# Editing a minibinder against a YbaB/EbfC protein

One arginine stood out on the target, a bacterial nucleoid-associated protein of the YbaB/EbfC family. It met the starting 63-residue, three-helix minibinder in two ways, pairing its charge with a glutamate and resting against an isoleucine and a leucine.

Target sequence: MGVFDKVKQLGELKKMRDQAMAIQKQLAAQSIAVDEDGIKVVISGDQKIQQLEVNGAQNALLVEKLNKALKKSQEMAAKTMQEMSGGLGGLLKGMGQ

Starting binder: SVKEILLELLEIMINVIGNSNPKFKKILIAAKFYVEKVEEDDETEEKLIKLGKELFKIFMKIL

This is the structural model for those sequences.
Amino acid sequence: MGVFDKVKQLGELKKMRDQAMAIQKQLAAQSIAVDEDGIKVVISGDQKIQQLEVNGAQNALLVEKLNKALKKSQEMAAKTMQEMSGGLGGLLKGMGQ
Amino acid sequence: SVKEILLELLEIMINVIGNSNPKFKKILIAAKFYVEKVEEDDETEEKLIKLGKELFKIFMKIL
Repeated sequence: MGVFDKVKQLGELKKMRDQAMAIQKQLAAQSIAVDEDGIKVVISGDQKIQQLEVNGAQNALLVEKLNKALKKSQEMAAKTMQEMSGGLGGLLKGMGQ
Repeated sequence: SVKEILLELLEIMINVIGNSNPKFKKILIAAKFYVEKVEEDDETEEKLIKLGKELFKIFMKIL
């Protein structure tokens, strides 16, 4: 890959990141509410918990901890995939060769 | 850098996909973990760009 091709390819990757970010911002501006059995949960289109009410009482600390737990679960899944993964290494080897 | 931009793209795609496509989310998380460990050089930068493009194509198809 020549110098001009690398610069062009990096620019294309930056554009893809910007497009994905625009989609994320659109989803984050949207919300879905589940309001059943005295519990209300509001979640954004990008799947962040925004609000939790139990019998009309809001709990911002619980929202913070639930989002933290979801992020930690995501990190654990990444570690598990790496430990089990001849698959990703094999995928990248096939793509690069 | 290519690595920094690709990691940003992967993080965004993971957040957008969420639980709507669990298999693709796992692929994106695995890719992010791999890219975090890669030492950049000219050959690996080319492979990282190709990886990002292919994953983004799948991402846009799923949406």

All structures and binding effects here came from computational predictions, not measurements. Each variant was built on the template, meaning the best design up to that point, and all edits were in the binder.

## 1. p.Ile12Val/p.Phe56Tyr

Binder Ile12, in helix 1, touched target Ala20, Met21 and Gln24, while Phe56, in helix 3, lay against target Met16 and Gln19. Predicted affinity was about the same, and the template stayed. Valine kept all three contacts and tyrosine hydrogen-bonded to Gln19, suggesting that these conservative edits largely preserved the fit.

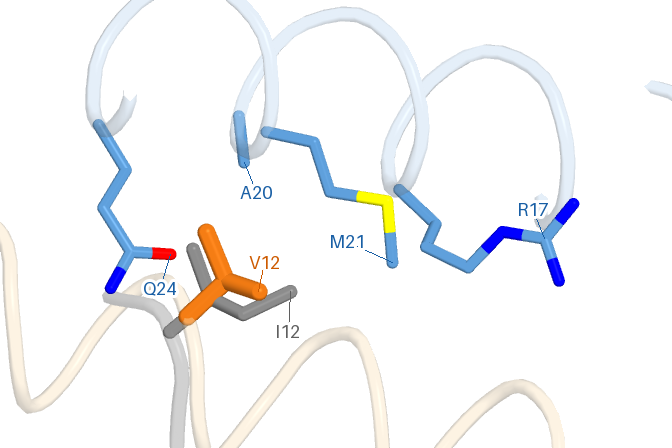
p.Ile12Val beside target Ala20, Met21 and Gln24, with the old side chain gray, the new one orange and target residues blue. The close-ups each come from a single predicted structure, whose polar contacts are dashed; the text goes by what most predictions agree on, which may be fewer bonds.

## 2. p.Ile12Ala

The same isoleucine, facing target Ala20, Met21 and Gln24, was trimmed to alanine. Predicted affinity was higher, and this became the template. Ala12 kept the first two contacts but released Gln24. Since valine had neither released Gln24 nor helped, alanine may have relieved crowding between the helices.

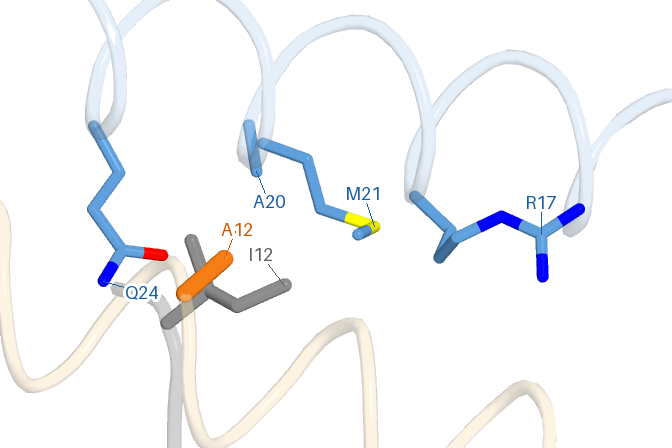
p.Ile12Ala beside target Ala20, Met21 and Gln24.

## 3. p.Ala31Met/p.Asp42Glu

Binder Ala31, in helix 2, touched target Leu88, and Asp42, in helix 3, formed a salt bridge with target Lys6. Lengthening both left predicted affinity essentially unchanged. Methionine also reached target Leu92, whereas glutamate only grazed Lys6, so a gain and a loss may have cancelled.

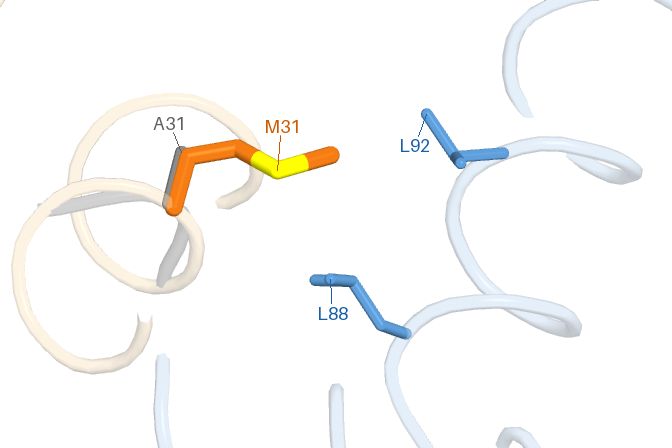
p.Ala31Met with target Leu88 and Leu92.

## 4. p.Ile5Phe/p.Phe33Lys

Binder Ile5, in helix 1, nestled against target Leu10, Leu13 and Lys14; Phe33, in helix 2, covered target Glu75 and Lys79. Predicted affinity was far lower. Phe5 traded Lys14 for target Arg17, Lys33 lost Lys79, and contacts elsewhere with target Leu88 and Met95 disappeared. The bulky ring may have shifted the binder, or the two lysines may have repelled each other.

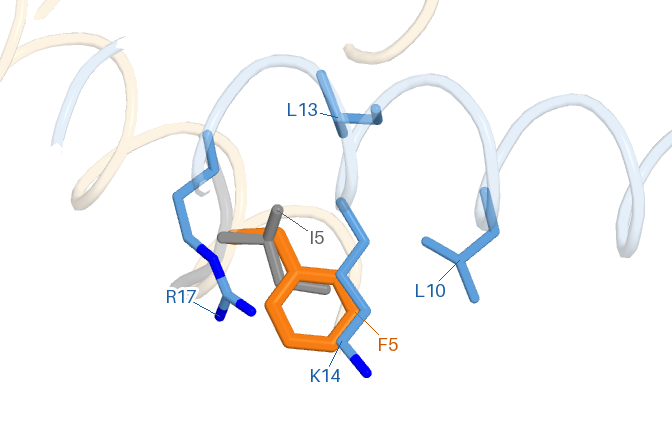
p.Ile5Phe among target Leu10, Leu13, Lys14 and Arg17.

## 5. p.Ile27Val/p.Phe56Tyr

In helix 2, binder Ile27 contacted target Leu91 and Met95, while Phe56 faced target Met16 and Gln19. The pair made no clear difference to predicted affinity. The shorter valine lost Leu91, and tyrosine again hydrogen-bonded to Gln19; the effects were probably small or offsetting.

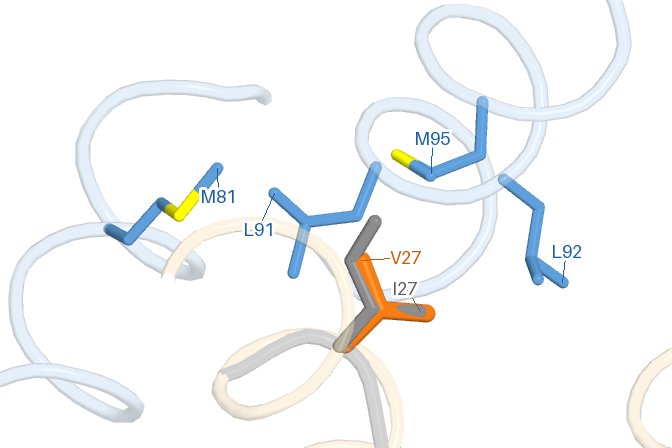
p.Ile27Val near target Leu91 and Met95.

## 6. p.Asn15Arg/p.Glu45Asp

Binder Asn15, in helix 1, touched target Gln24, and Glu45, in helix 3, paired with target Lys6. Predicted affinity held roughly level. Aspartate preserved the Lys6 salt bridge, and arginine added one to target Asp46. Such pairs often yield little, because charges must shed water to meet.

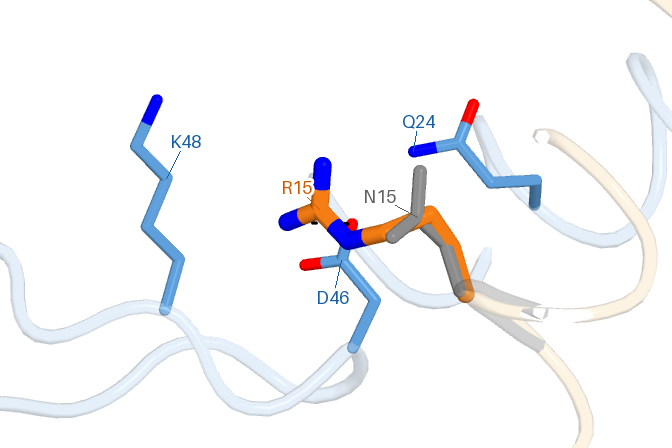
p.Asn15Arg with target Gln24, Asp46 and Lys48.

## 7. p.Asn15Tyr

Binder Asn15, against target Gln24, next became aromatic. This variant had lower predicted affinity. Tyrosine additionally reached target Ala28 and Asp46, but the binder lost contacts with target Ala77 and Met81 and a hydrogen bond to Gln74. A rigid ring may have displaced helix 2 where flexible arginine could adapt.

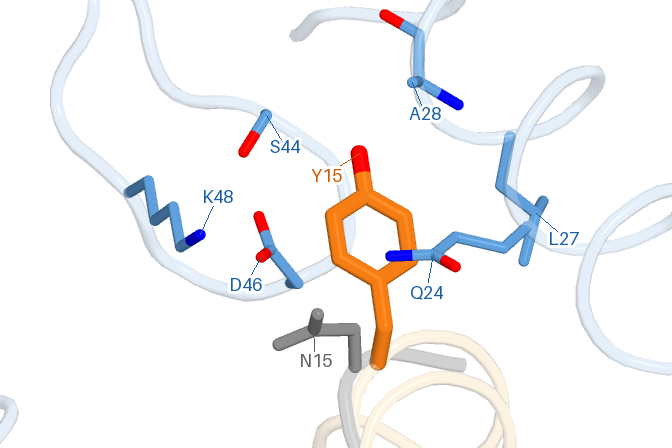
p.Asn15Tyr near target Gln24, Ala28 and Asp46.

## 8. p.Val16Arg/p.Ile49Tyr

Binder Val16, in helix 1, sat against target Ile23, Gln24 and Leu27; Ile49, in helix 3, touched target Gln9. Predicted affinity came out much lower. Arginine kept valine's neighbors, probably at the cost of placing a charge on a largely hydrophobic patch. Tyrosine hydrogen-bonded to target Glu12 while binder Lys53 lost its polar links to Gln9 and Glu12, so either edit could have been responsible.

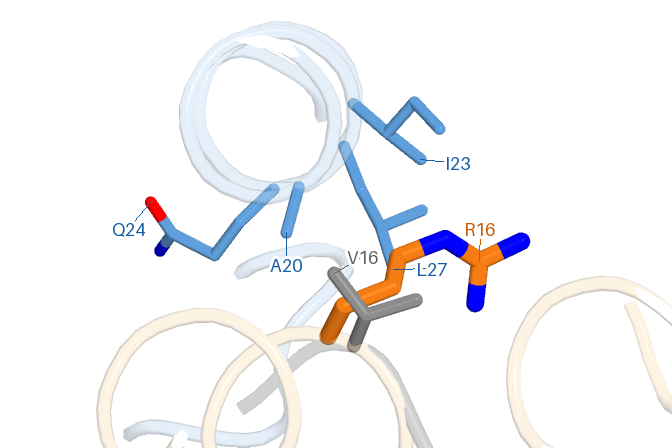
p.Val16Arg against target Ile23, Gln24 and Leu27.

## 9. p.Phe33Tyr/p.Lys53Trp

Binder Phe33 rested on target Glu75 and Lys79. Lys53, in binder helix 3, hydrogen-bonded to target Gln9, paired with Glu12 and touched Met16. Replacing both gave lower predicted affinity. Tryptophan met the same three residues without the polar bonds, and tyrosine left its partners, merely brushing target Gln82. Both losses plausibly mattered.

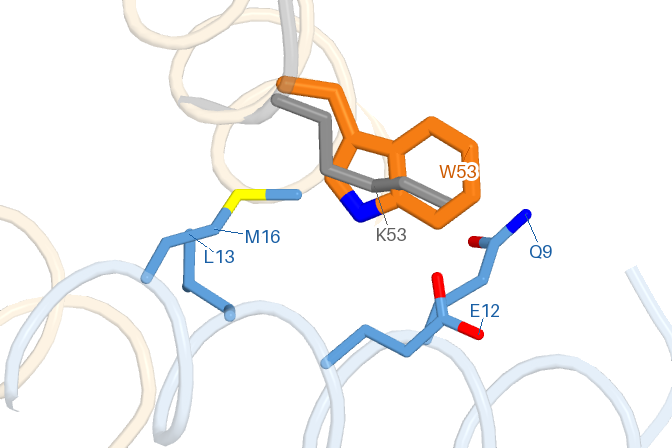
p.Lys53Trp with target Gln9, Glu12 and Met16.

## 10. p.Ile5Thr/p.Phe33Lys

These edits revisited binder Ile5, on target Leu10, Leu13 and Lys14, and Phe33, on target Glu75 and Lys79. Predicted affinity was lower. Threonine exchanged Leu10 for target Arg17, and lysine again lost Lys79. Reduced hydrophobic packing was a likely cause, although neither edit was tried alone.

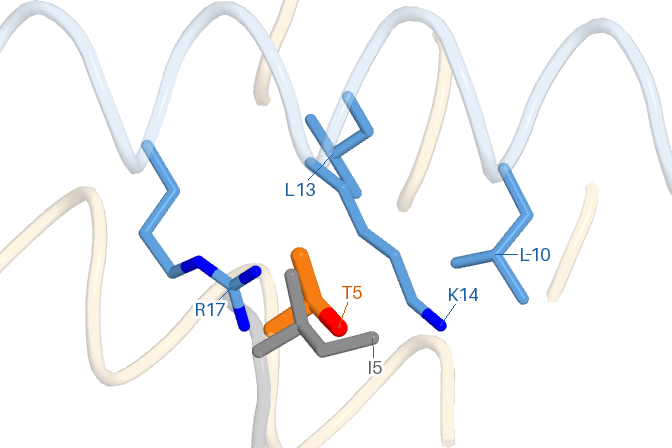
p.Ile5Thr among target Leu10, Leu13, Lys14 and Arg17.

## 11. p.Lys25Gln/p.Lys26Leu

In binder helix 2, Lys25 hydrogen-bonded to target Gln74, and Lys26 lay across target Ala77, Ala78 and Met81. Predicted affinity was higher, so both edits joined Ala12 in the template. Glutamine scarcely reached Gln74, while leucine kept all three contacts. That nonpolar patch probably suited leucine better than lysine, though the two edits' contributions were not separated.

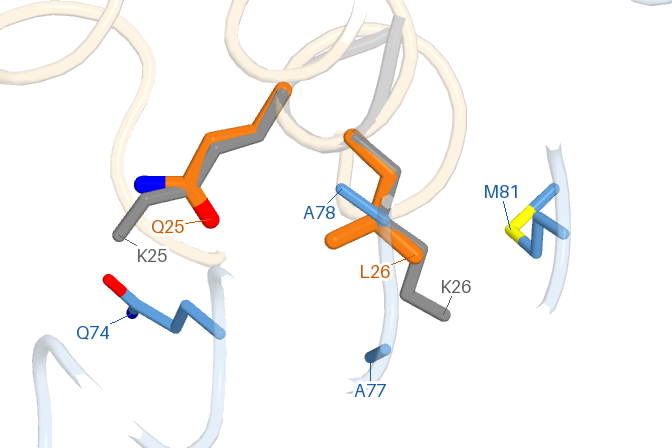
p.Lys25Gln/p.Lys26Leu facing target Gln74, Ala77, Ala78 and Met81.

## 12. p.Asn19Asp

Binder Asn19, in a loop, made hydrogen bonds to target Gln47, including one involving backbone. Predicted affinity hardly moved, and the template was retained. Aspartate kept both kinds of bond, suggesting that its similar shape mattered more than its charge.

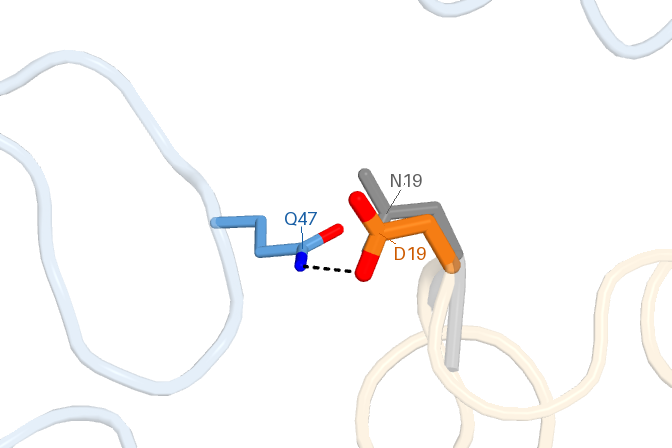
p.Asn19Asp beside target Gln47.

## 13. p.Leu9His/p.Val16Leu

Along binder helix 1, Leu9 touched target Met16 and Arg17, and Val16 met target Ile23, Gln24 and Leu27. The result was far lower predicted affinity. Histidine added target Leu13 and a hydrogen bond to the Arg17 backbone; leucine kept valine's partners, but binder Phe59 lost target Ile23. Burying a polar ring or crowding the valine site may have outweighed the new contacts.

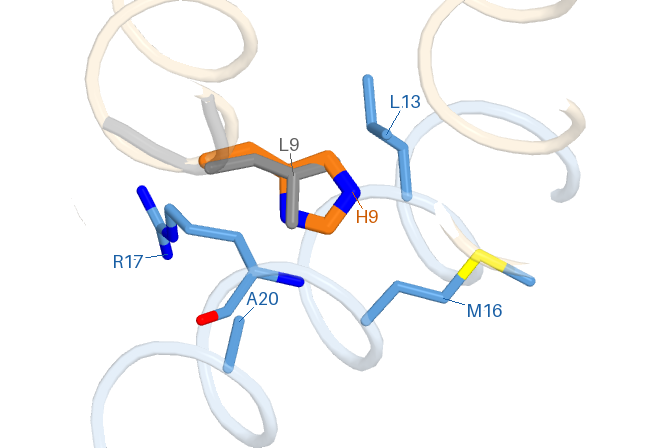
p.Leu9His near target Leu13, Met16 and Arg17.

## 14. p.Ala12Ile/p.Leu26Lys

Binder Ala12, on target Ala20 and Met21, and Leu26, on target Ala77, Ala78 and Met81, reverted to their starting identities. Predicted affinity was lower. Isoleucine regained target Gln24, and lysine kept leucine's neighbors. This agreed with the proposed crowding and charge penalties without distinguishing them.

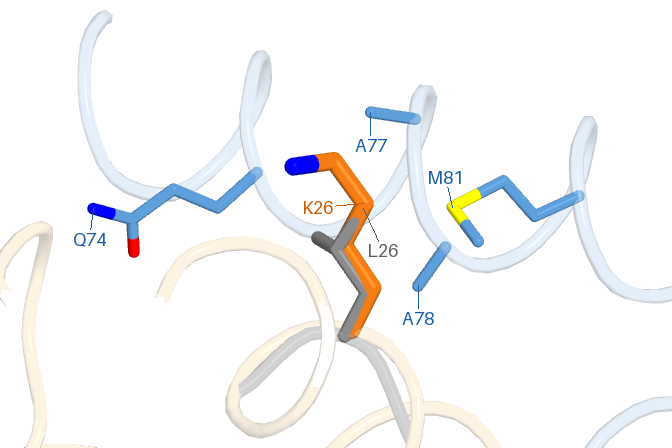
p.Leu26Lys against target Ala77, Ala78 and Met81.

## 15. p.Leu6Ile/p.Gln25Met

Binder Leu6, in helix 1, only skimmed target Leu13, as binder Gln25 did target Gln74. With higher predicted affinity, this variant became the template. Both new side chains settled against those partners, although binder Leu9 lost target Met16. Closer nonpolar packing at either site, or both, probably explained the gain.

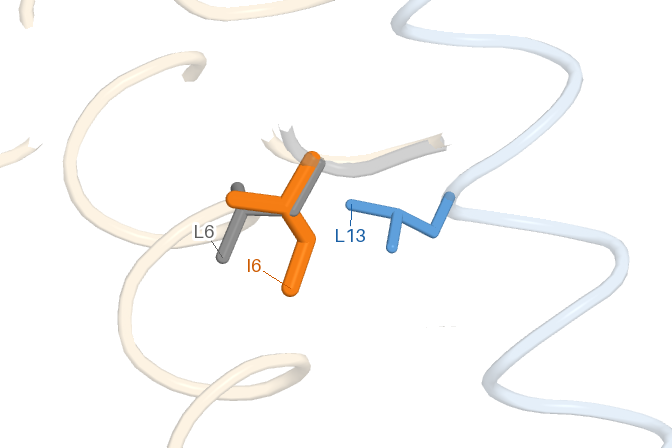
p.Leu6Ile beside target Leu13.

## 16. p.Ala30Phe/p.Phe56Tyr

Binder Ala30, in helix 2, touched target Gln82, and Phe56 lay on target Met16 and Gln19. Predicted affinity ended up lower. Those contacts persisted and tyrosine added its Gln19 hydrogen bond, but binder Ala31 and Ile58 lost target Leu88 and Met95, respectively. Because Tyr56 had appeared in two neutral variants, the bulk of Phe30 was the likelier, though unproven, cause.

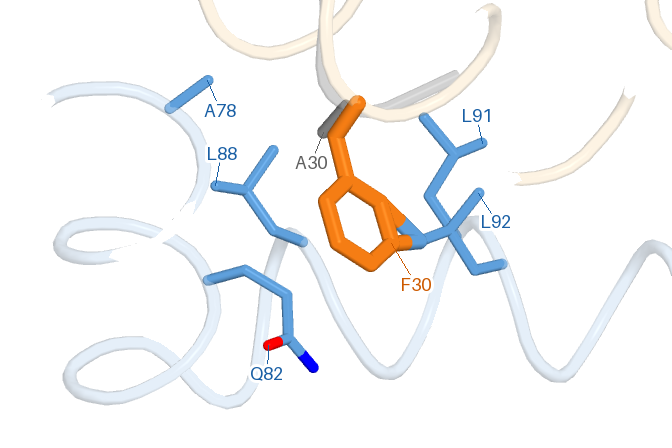
p.Ala30Phe near target Ala78, Gln82 and Leu88.

## 17. p.Glu45Asp

Binder Glu45, salt-bridged to target Lys6, was shortened on its own. Predicted affinity remained similar, and the edit was not kept. Aspartate maintained the bridge while binder Glu46 lost target Met1, so either acid apparently served.

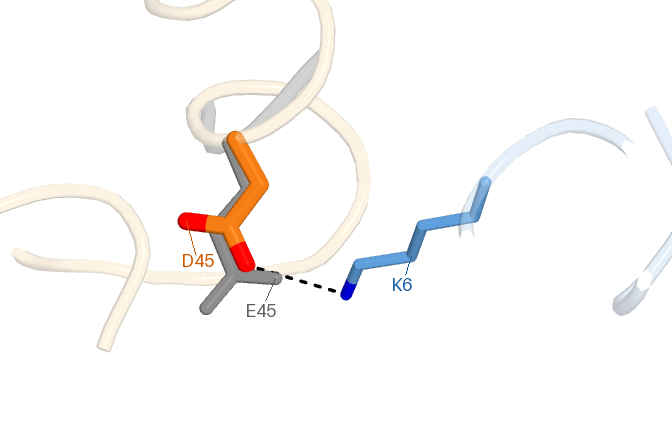
p.Glu45Asp beside target Lys6.

## The final design

Variant 15 was the best overall, carrying p.Leu6Ile/p.Ile12Ala/p.Lys25Met/p.Lys26Leu relative to the start. Its predicted affinity was far higher than the starting binder's, and its interface was modelled with confidence.

Final binder: SVKEIILELLEAMINVIGNSNPKFMLILIAAKFYVEKVEEDDETEEKLIKLGKELFKIFMKIL

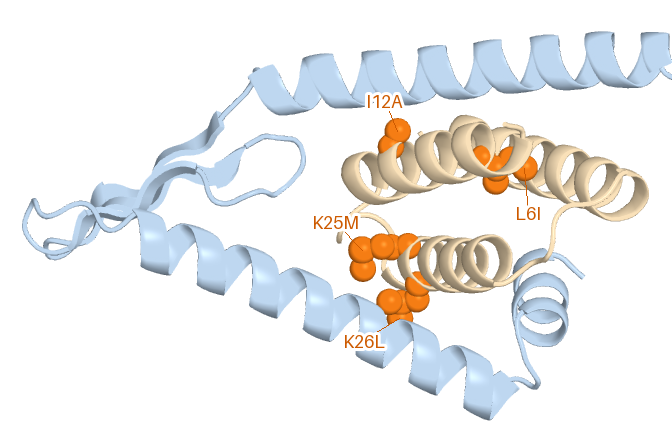
The final complex, with the target pale blue, the binder pale orange and side chains that differ from the start as orange spheres.

## What this target wants

In binder helix 1, the predictions favored aliphatic residues at positions 5, 6 and 9 along target Leu10 to Arg17, a small alanine at 12 opposite target Ala20 and Met21, and valine at 16 against target Ile23 and Leu27. In helix 2 they favored methionine at 25 on target Gln74, leucine at 26 on target Ala77, Ala78 and Met81, alanine at 30 and phenylalanine at 33. Except for Ala12, these preferences rested on paired edits.

The favored design also kept polar links from binder Glu8 to target Arg17, Asn19 to Gln47, Asp42 and Glu45 to Lys6, and Lys53 to Gln9 and Glu12. The predictions disfavored variants with aromatics at binder positions 5, 15, 30 or 53, polar residues at 5, 9 or 33, or larger side chains at 16. Matching size and polarity appeared to count for more than adding contacts.